# Designing a nanobody against a bacterial cytochrome c

The target is cytochrome c from Gammaproteobacteria: MMSARTCLLMLVGFVLTVSQAAELEPELRVKQLMNGIITPATNTIWGAYQLETDAQWQELENAAYAVIGAANLLAIGGSAEGEAEAASTEQWQEFNAQMLAASRQVLAAVAARDEEALSDIGNNALYPPCEGCHQQFQNQ

The starting nanobody, numbered sequentially along its chain: EVQLVESGGGLVQAGGSLRLSCVASGITDNMLVMAWYRQPPGNERDWVATILPRGAIYADSVKGRFTVSRDNAKNTLYLQMNSLEPEDTATYYCWDFSRDIWGQGTLVTVSS

Structure prediction before any mutation:
């Protein structure tokens, strides 16, 4: 009794589209990020004095946003040789996290319109991580 | 272009006092955050003090003995050093945080 069943193997190829988010590459050197974003923003925060207008408080709020955004960028380092490797260190990530946390404290002080808190945050929360990172990683 | 020039270094007896100056030239804005560092002979550069718009911060080793101040009209940063000890012997540098610019240094020697 015949039965050659032609087994047509339909290979239903499951195309697993691995949607890989594009790896973020640094486009700025660390010094460019410092000079263009971080330093102007931290100067605004440290220079906060006799704040009388909503516009002055908004400028401080925007400066804190700039430091937060730049901290996210610093997490991957920079485009200069060795800067991405430096960013992979625990020390770099810890200084960066401290700067980020200080910037959140600035936002809280702005929301409270608390100029005395801004001065304390600037001196005692924001400055130390800047100093530590510069001493350990900064090249001339 | 900004340049920083330190002066006022020299030889001083232990227990003595000295005032260092750092004159900035070419500045178009206020110097908001500035610091003093020192490098003892054969050693790494150490932080001494930082002046900010609303206060100053000192290394523990110099608290109560050193005072940082500035004269914005002269674009000059000062370090008043009192009760000097031999361990304070170093080349002292000023530093502009915002521009990441160093002076050339001034030597302080504290003799016992």
């Amino acid at each position: 009794m015949m039965s050659a069943r032609t087994c047509l193997l339909m290979l239903v190829g499951f195309v697993l589209t691995v949607s890989q988010a594009a790896e973020l590459e640094p486009e700025l050197r660390v010094k460019q990020l410092m000079n263009g974003i971080i330093t102007p923003a931290t100067n605004t925060i440290w220079g906060a004095y006799q704040l009388e207008t909503d516009a002055q408080w908004q400028e401080l709020e925007n400066a804190a946003y700039a430091v937060i955004g730049a901290a996210n960028l610093l997490a991957i380092g920079g485009s200069a040789e060795g800067e991405a490797e430096a960013a992979s260190t625990e020390q770099w990530q810890e200084f960066n996290a401290q700067m980020l946390a200080a910037s959140r404290q600035v936002l809280a002080a702005v929301a409270a319109r608390d100029e005395e808190a801004l001065s304390d945050i600037g001196n005692n929360a924001l400055y130390p991580p800047c100093e530590g990172c510069h001493q350990q990683f900064q090249n001339q | 272009e900004v340049q920083l020039v330190e002066s006022g270094g020299g030889l001083v007896q232990a227990g003595g006092s000295l005032r260092l100056s750092c004159v900035a030239s070419g500045i178009t804005d206020n110097m908001l955050v500035m610091a003093w560092y020192r490098q003892p002979p054969g050693n790494e550069r150490d932080w001494v003090a930082t002046i900010l718009p609303r206060g100053a911060i000192y290394a523990d080793s110099v608290k109560g003995r050193f005072t940082v101040s500035r004269d914005n009209a002269k674009n000059t940063l000062y370090l008043q050093m009192n009760s000097l000890e031999p361990e304070d012997t170093a080349t002292y540098y000023c530093w502009d945080f915002s521009r990441d610019i160093w002076g050339q240094g001034t030597l302080v020697t504290v003799s016992s």

All structures and effects described here come from computational predictions of the binding interface, not from measurements.

## 1. What does F97W/D100T do in CDR3?

The nanobody's F97 rests against the target's W46, Y127, C130 and H134, while D100 hydrogen-bonds to the target's Q138. The pair is predicted to strengthen binding and becomes the current lead.

W97 gives up W46, keeps the other contacts and adds a hydrogen bond to Y127. T100 finds no stable partner. Tryptophan's larger ring and NH donor may explain the gain, though this step cannot separate the changes.

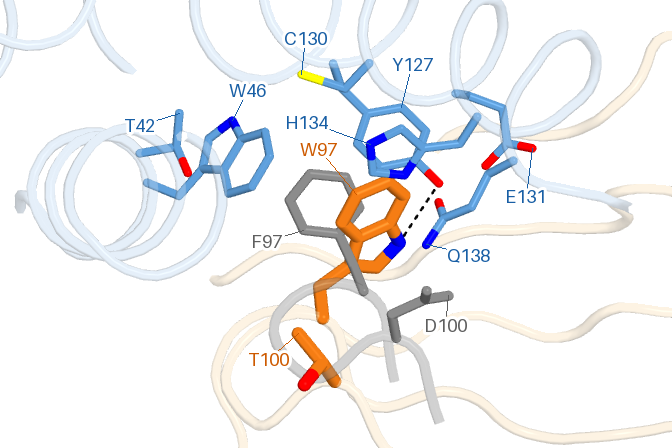
F97W/D100T near the target's W46, Y127, H134 and Q138, with old side chains gray, new ones orange and target residues blue. Each close-up shows one of several predicted models, with close polar atoms joined by dashes; the text counts only contacts that most of the models share.

## 2. How does an aromatic ring fare at position 52?

L52F replaces a CDR2 leucine that touches the target's W46 and N123. The predicted effect is positive, and the current lead now carries F52.

Phenylalanine keeps those contacts and also reaches the target's Y127. A broad, flat ring probably fills the space between these aromatic side chains better than leucine does.

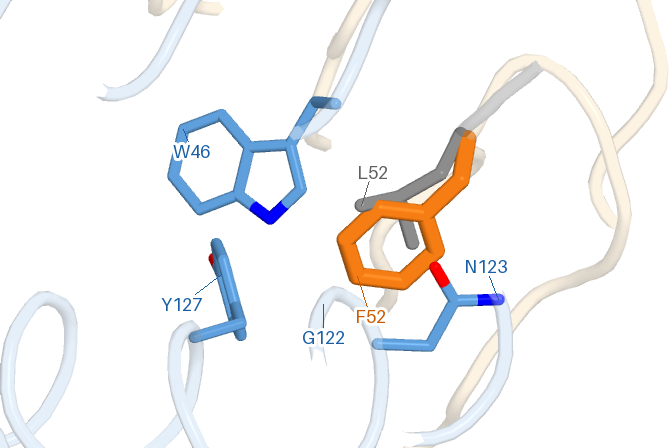
L52F with the target's W46, N123 and Y127.

## 3. Can leucine stand in for T50?

T50, in CDR2, lies against the target's Y127 and hydrogen-bonds to it. T50L is predicted to weaken binding sharply, so threonine stays.

No reliable binding arrangement emerges, leaving no new contacts to inspect. Leucine is bulkier and lacks a hydroxyl, and either difference could disturb the fit against Y127.

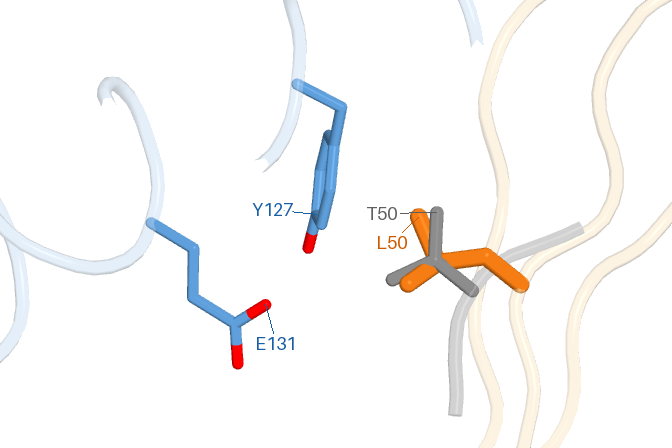
T50L with the target's Y127 and E131.

## 4. What comes of R54W/S98R?

In CDR2, R54 touches the target's Y49, forms a salt bridge with E116 and bonds to N123 through its backbone. In CDR3, S98 hydrogen-bonds to the target's N43. The combination is predicted to be highly damaging and is dropped.

The variant has no dependable placement on the target. Losing the positive charge beside E116 could be responsible, as could crowding arginine into serine's place.

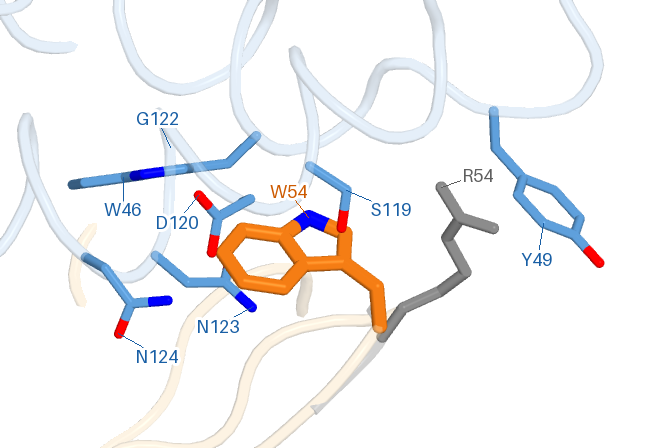
R54W, with the variant laid onto the earlier design's pose, near the target's W46, Y49, S119 and N123.

## 5. How does CDR2 respond to P53Y/R54S?

P53 only grazes the target's W46, while R54 engages Y49, E116 and N123. The predicted effect is strongly negative, and the current lead stands.

Y53 takes over the contact with Y49 and S54 keeps the backbone bond to N123, but the salt bridge disappears. The missing charge may matter, and so may the loss of proline's constraint on the loop.

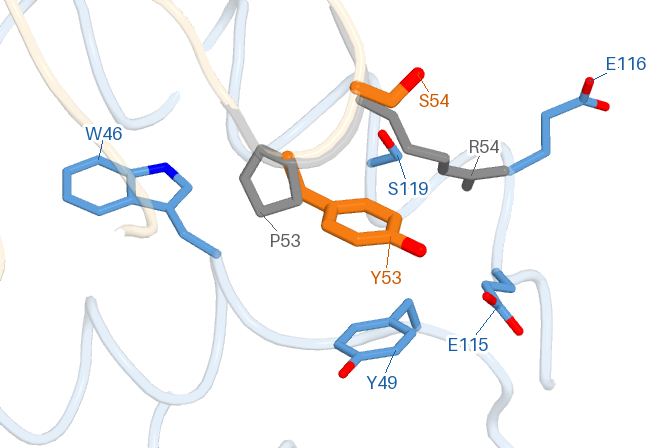
P53Y/R54S with the target's W46, Y49, E115 and E116.

## 6. What happens with L32I/T100D?

L32, in CDR1, touches the target's N43, and T100 merely brushes N35 and T39. Together these changes are predicted to be advantageous, and both enter the current lead.

I32 contacts W46 as well as N43. The restored D100 regains its hydrogen bond to Q138 and forms a salt bridge with the target's K31. The nanobody's W97 now touches M34 and hydrogen-bonds to T42 instead of Y127. Closer packing and charge pairing could both contribute.

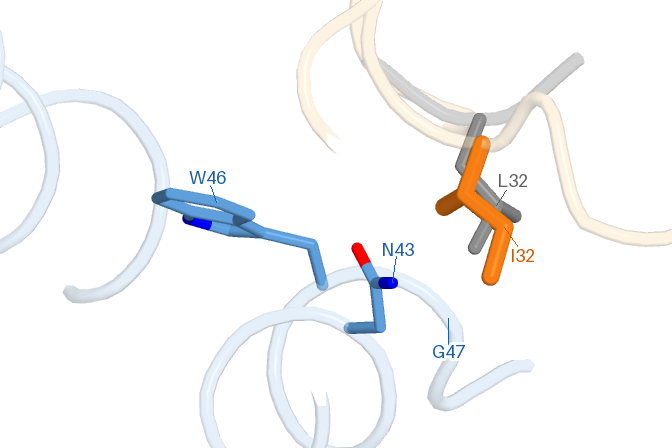
L32I with the target's N43, W46 and G47.

## 7. Does F52N/R54K suit the interface?

F52 sits against the target's W46, N123 and Y127. R54 now pairs with both E115 and E116, alongside its Y49 and N123 contacts. Binding is predicted to weaken greatly, and neither change is kept.

The complex cannot be modelled with confidence. Lysine preserves the charge, which makes the small, polar asparagine the likelier culprit, although arginine's shape may also count.

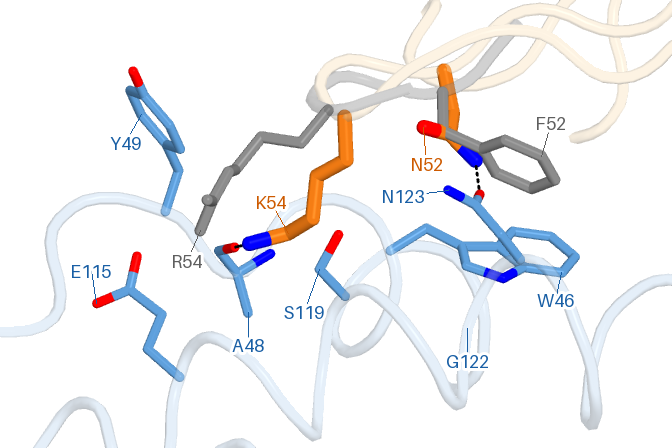
F52N/R54K with the target's W46, Y49, E115 and N123.

## 8. What does R99H do?

R99, in CDR3, makes no lasting contact with the target. R99H is predicted to be tolerated, leaving binding about the same, and the current lead keeps arginine.

Histidine finds no partner either. The target's Y127 gains a contact with the nanobody's V33 and loses one with W97. Position 99 probably matters little because neither side chain engages the target.

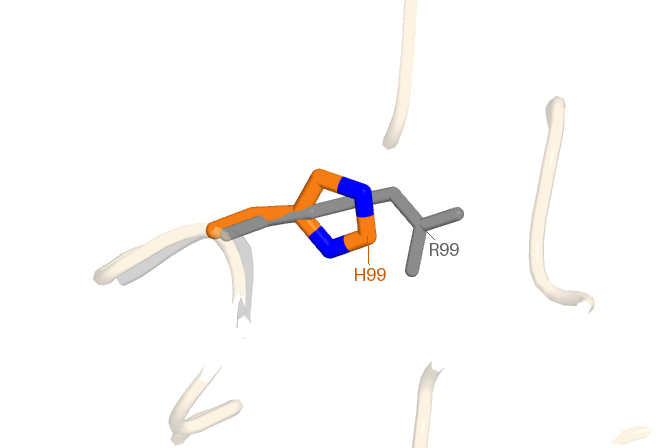
R99H, with no target residue close enough to be drawn.

## 9. Is asparagine a match for S98?

S98N swaps one polar side chain for another where serine hydrogen-bonds to the target's N43. The change is predicted to be very damaging, so serine remains.

N98 keeps the bond and adds packing against N43. However, the neighbouring W97 loses the target's M34 and T42, and the nanobody's I57 loses N123. The larger side chain may nudge CDR3 out of place, though these shifts do not clearly explain so large an effect.

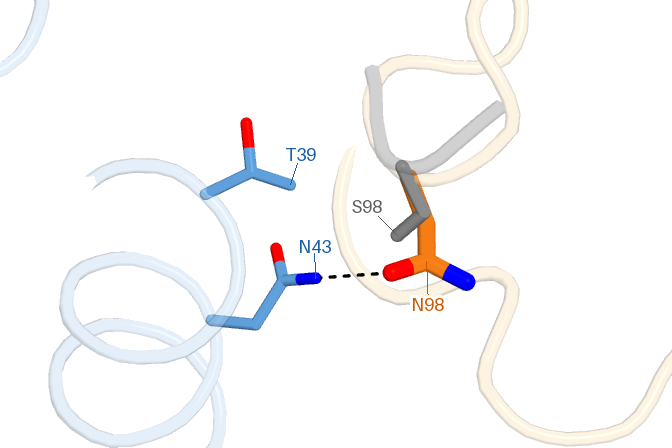
S98N with the target's T39 and N43.

## 10. Where does F52I/P53G lead?

Both F52 and P53 touch the target's W46, and F52 also meets N123 and Y127. The pair has a strongly negative predicted effect and is set aside.

No convincing bound structure results. Isoleucine is hydrophobic but lacks the flat ring, and glycine allows backbone motion that proline restricts. Either could undermine the loop's fit.

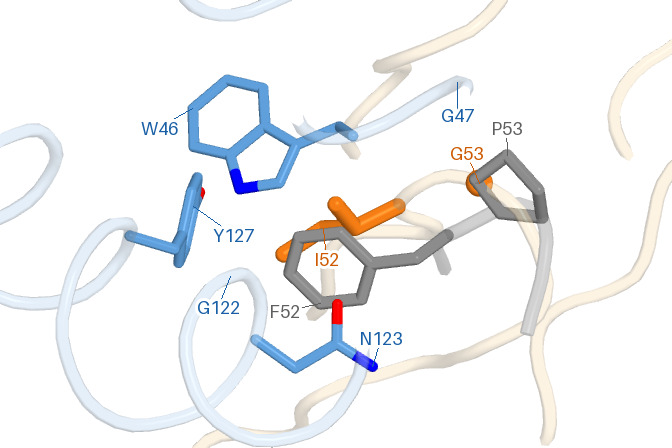
F52I/P53G with the target's W46, G47, N123 and Y127.

## 11. What is the effect of V33E/W97F?

V33, in CDR1, leans on the target's W46. W97 spans M34, W46, Y127, C130 and H134 and hydrogen-bonds to T42. These changes are predicted to weaken binding substantially, leaving the current lead in place.

E33 still touches W46, but F97 loses M34 and T42. The nanobody's R54 and D100 also lose their salt bridges to E116 and K31, respectively. A charge against a hydrophobic ring may be costly, and phenylalanine cannot supply tryptophan's hydrogen bond.

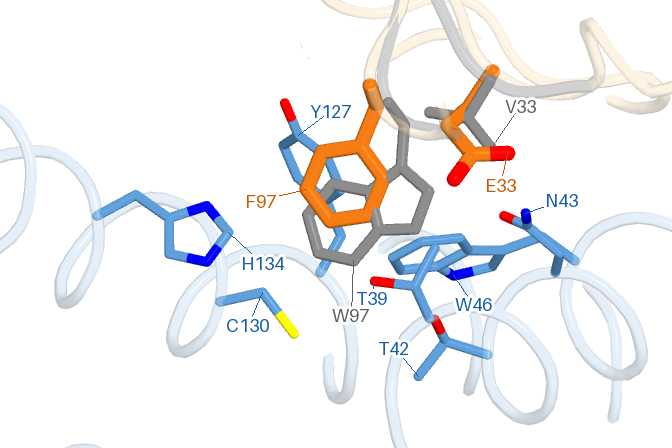
V33E/W97F with the target's T42, W46, Y127 and H134.

## 12. What if proline moves, through P53V/I57P?

P53 contacts the target's W46, and I57, also in CDR2, lies against N123 and Y127. The predicted effect is markedly negative, so neither change goes forward.

V53 meets G47 and Y49 instead, and P57 has no consistent target contact. The nanobody's R54 also loses E116, and W97 loses M34. Relocating proline may reshape the loop while removing isoleucine's useful packing.

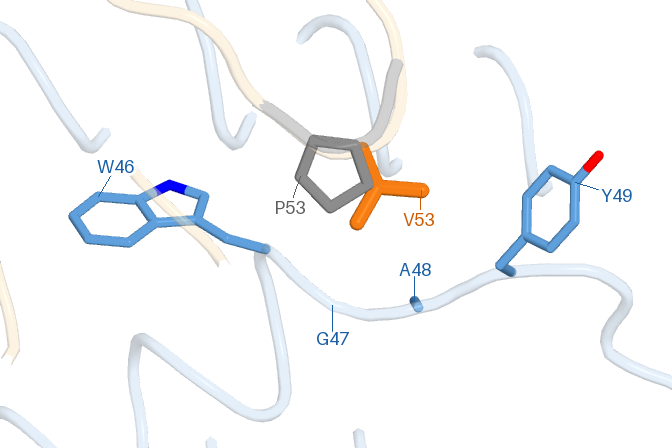
P53V with the target's W46, G47 and Y49.

## 13. How does T50M/P53S play out?

T50 touches and hydrogen-bonds to the target's Y127, while P53 rests on W46. The variant is predicted to bind far more weakly and is discarded.

Its position on the target is too uncertain to assign contacts. Methionine, like leucine earlier, adds bulk and removes the hydroxyl, while serine may loosen the loop. Their separate effects are unknown.

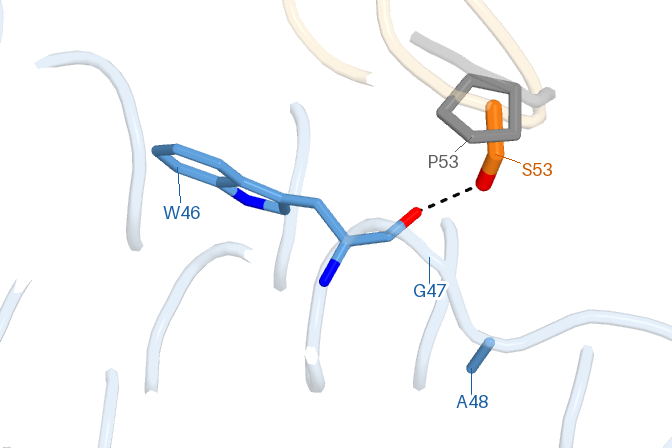
P53S with the target's W46, G47 and A48.

## 14. What follows from I32K/D100G?

I32 lies against the target's N43 and W46, and D100 pairs with K31 and Q138. The combination is predicted to weaken binding, and the current lead is unchanged.

Neither replacement holds a target contact. The nanobody's W97 again loses M34 and T42, and I57 loses N123. The cost plausibly reflects lost packing, lost polar bonds or both.

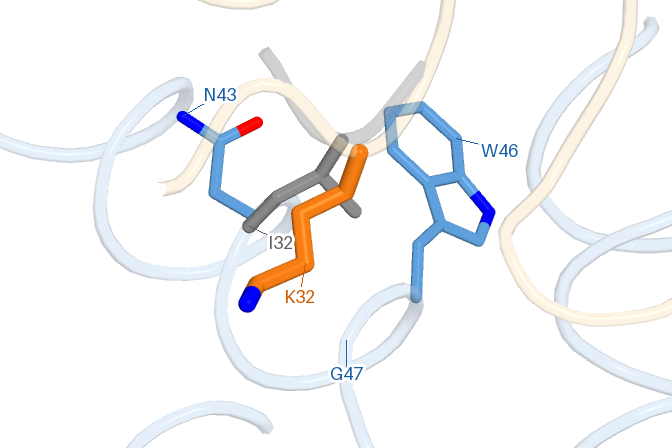
I32K with the target's N43, W46 and G47.

## 15. Can isoleucine do the work of W97?

W97I alters only the side chain that bonds to the target's T42 and touches M34, W46, Y127, C130 and H134. It is predicted to be severely damaging, so tryptophan is retained.

I97 keeps W46, Y127 and C130 and picks up E131, but loses M34, T42 and H134. The nanobody's framework residue R45 also loses its backbone bond to Q135. This site appears to need tryptophan's reach and hydrogen bonding as well as its hydrophobicity.

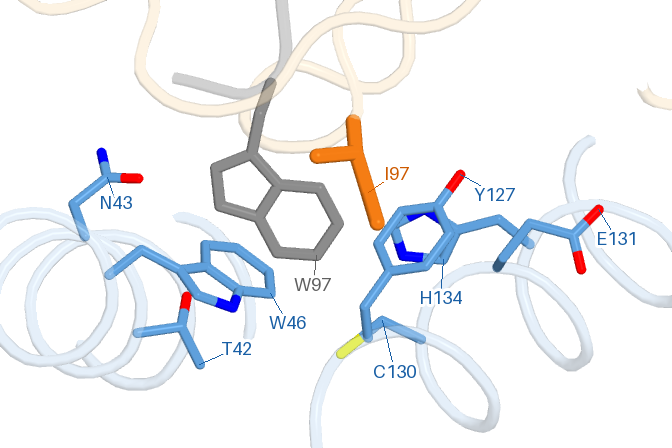
W97I with the target's T42, W46, Y127, C130 and H134.

## 16. What does G55Y bring to CDR2?

G55 makes only glancing contact with the target's N123. Tyrosine here has a large negative predicted effect, and glycine stays.

No trustworthy complex emerges, so contacts cannot explain the result. Glycine can adopt backbone angles unfavorable to other residues, which this loop may require. There may also be too little room for a ring.

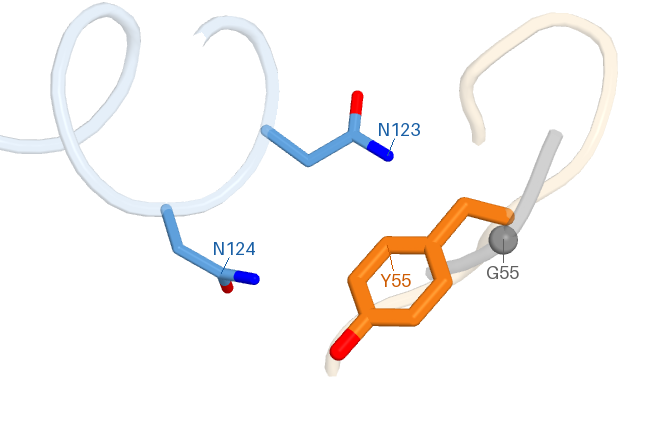
G55Y with the target's N123 and N124.

## 17. How does methionine compare with F52?

F52M puts a flexible hydrophobic chain in place of the ring touching the target's W46, N123 and Y127. Predicted binding weakens considerably, and phenylalanine is kept.

M52 holds W46 and N123 but misses Y127, just as leucine did before step 2. Both comparisons suggest that the value of F52 lies in bridging W46 and Y127.

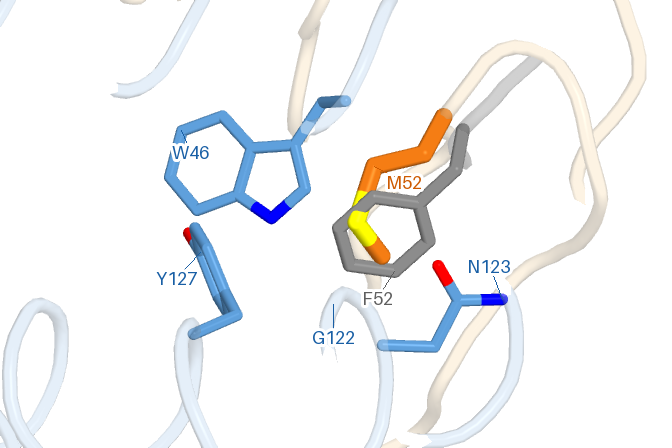
F52M with the target's W46, N123 and Y127.

## 18. What does T50I do beside the target's Y127?

T50I keeps the branched shape of the threonine that touches and hydrogen-bonds to Y127. The change is predicted to be highly damaging and is not adopted.

I50 still contacts Y127, but the hydrogen bond is gone, and the nanobody's D46 now sits near the target's similarly charged E131. Together with T50L, this suggests a need for threonine's hydroxyl, its small size or both.

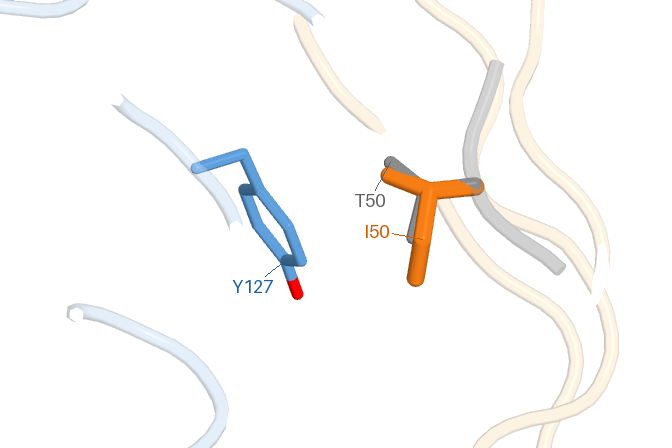
T50I with the target's Y127.

## What does this target want from a binder?

The best design is the one from step 6. It differs from the start by L32I/L52F/F97W and is predicted to bind much more strongly, with a confidently modelled interface.

Its sequence is: EVQLVESGGGLVQAGGSLRLSCVASGITDNMIVMAWYRQPPGNERDWVATIFPRGAIYADSVKGRFTVSRDNAKNTLYLQMNSLEPEDTATYYCWDWSRDIWGQGTLVTVSS

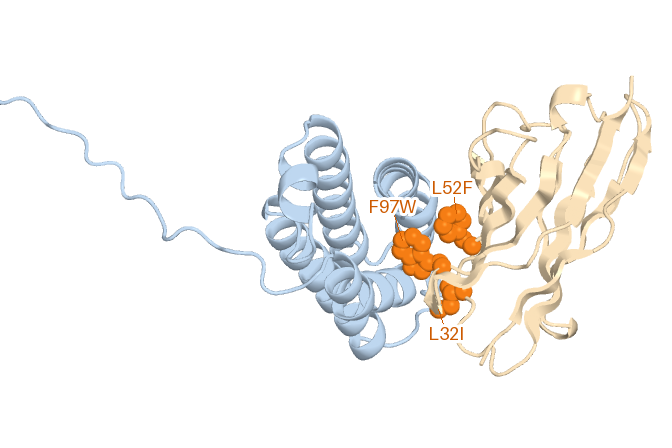
The whole final complex, with the target pale blue, the nanobody pale orange and side chains that differ from the start as orange spheres.

The predictions favor aromatic side chains against the target's W46 and Y127. On the nanobody, phenylalanine at 52 bridges them, and tryptophan at 97 extends to M34, C130 and H134 while bonding to T42. Hydrophobic I32, V33, P53 and I57 surround this core.

They also favor small hydroxyl-bearing residues at 50 and 98, bonding to the target's Y127 and N43. Complementary charges complete the modelled interface, with the nanobody's R54 facing E115 and E116 and its D100 facing K31, although neither position was changed alone.

The predictions argue against nonaromatic residues at 52 or 97, larger side chains at 50, 55 or 98, and, less certainly, charges at 32 or 33 or replacing P53. Position 99, which has no steady target contact, tolerates histidine.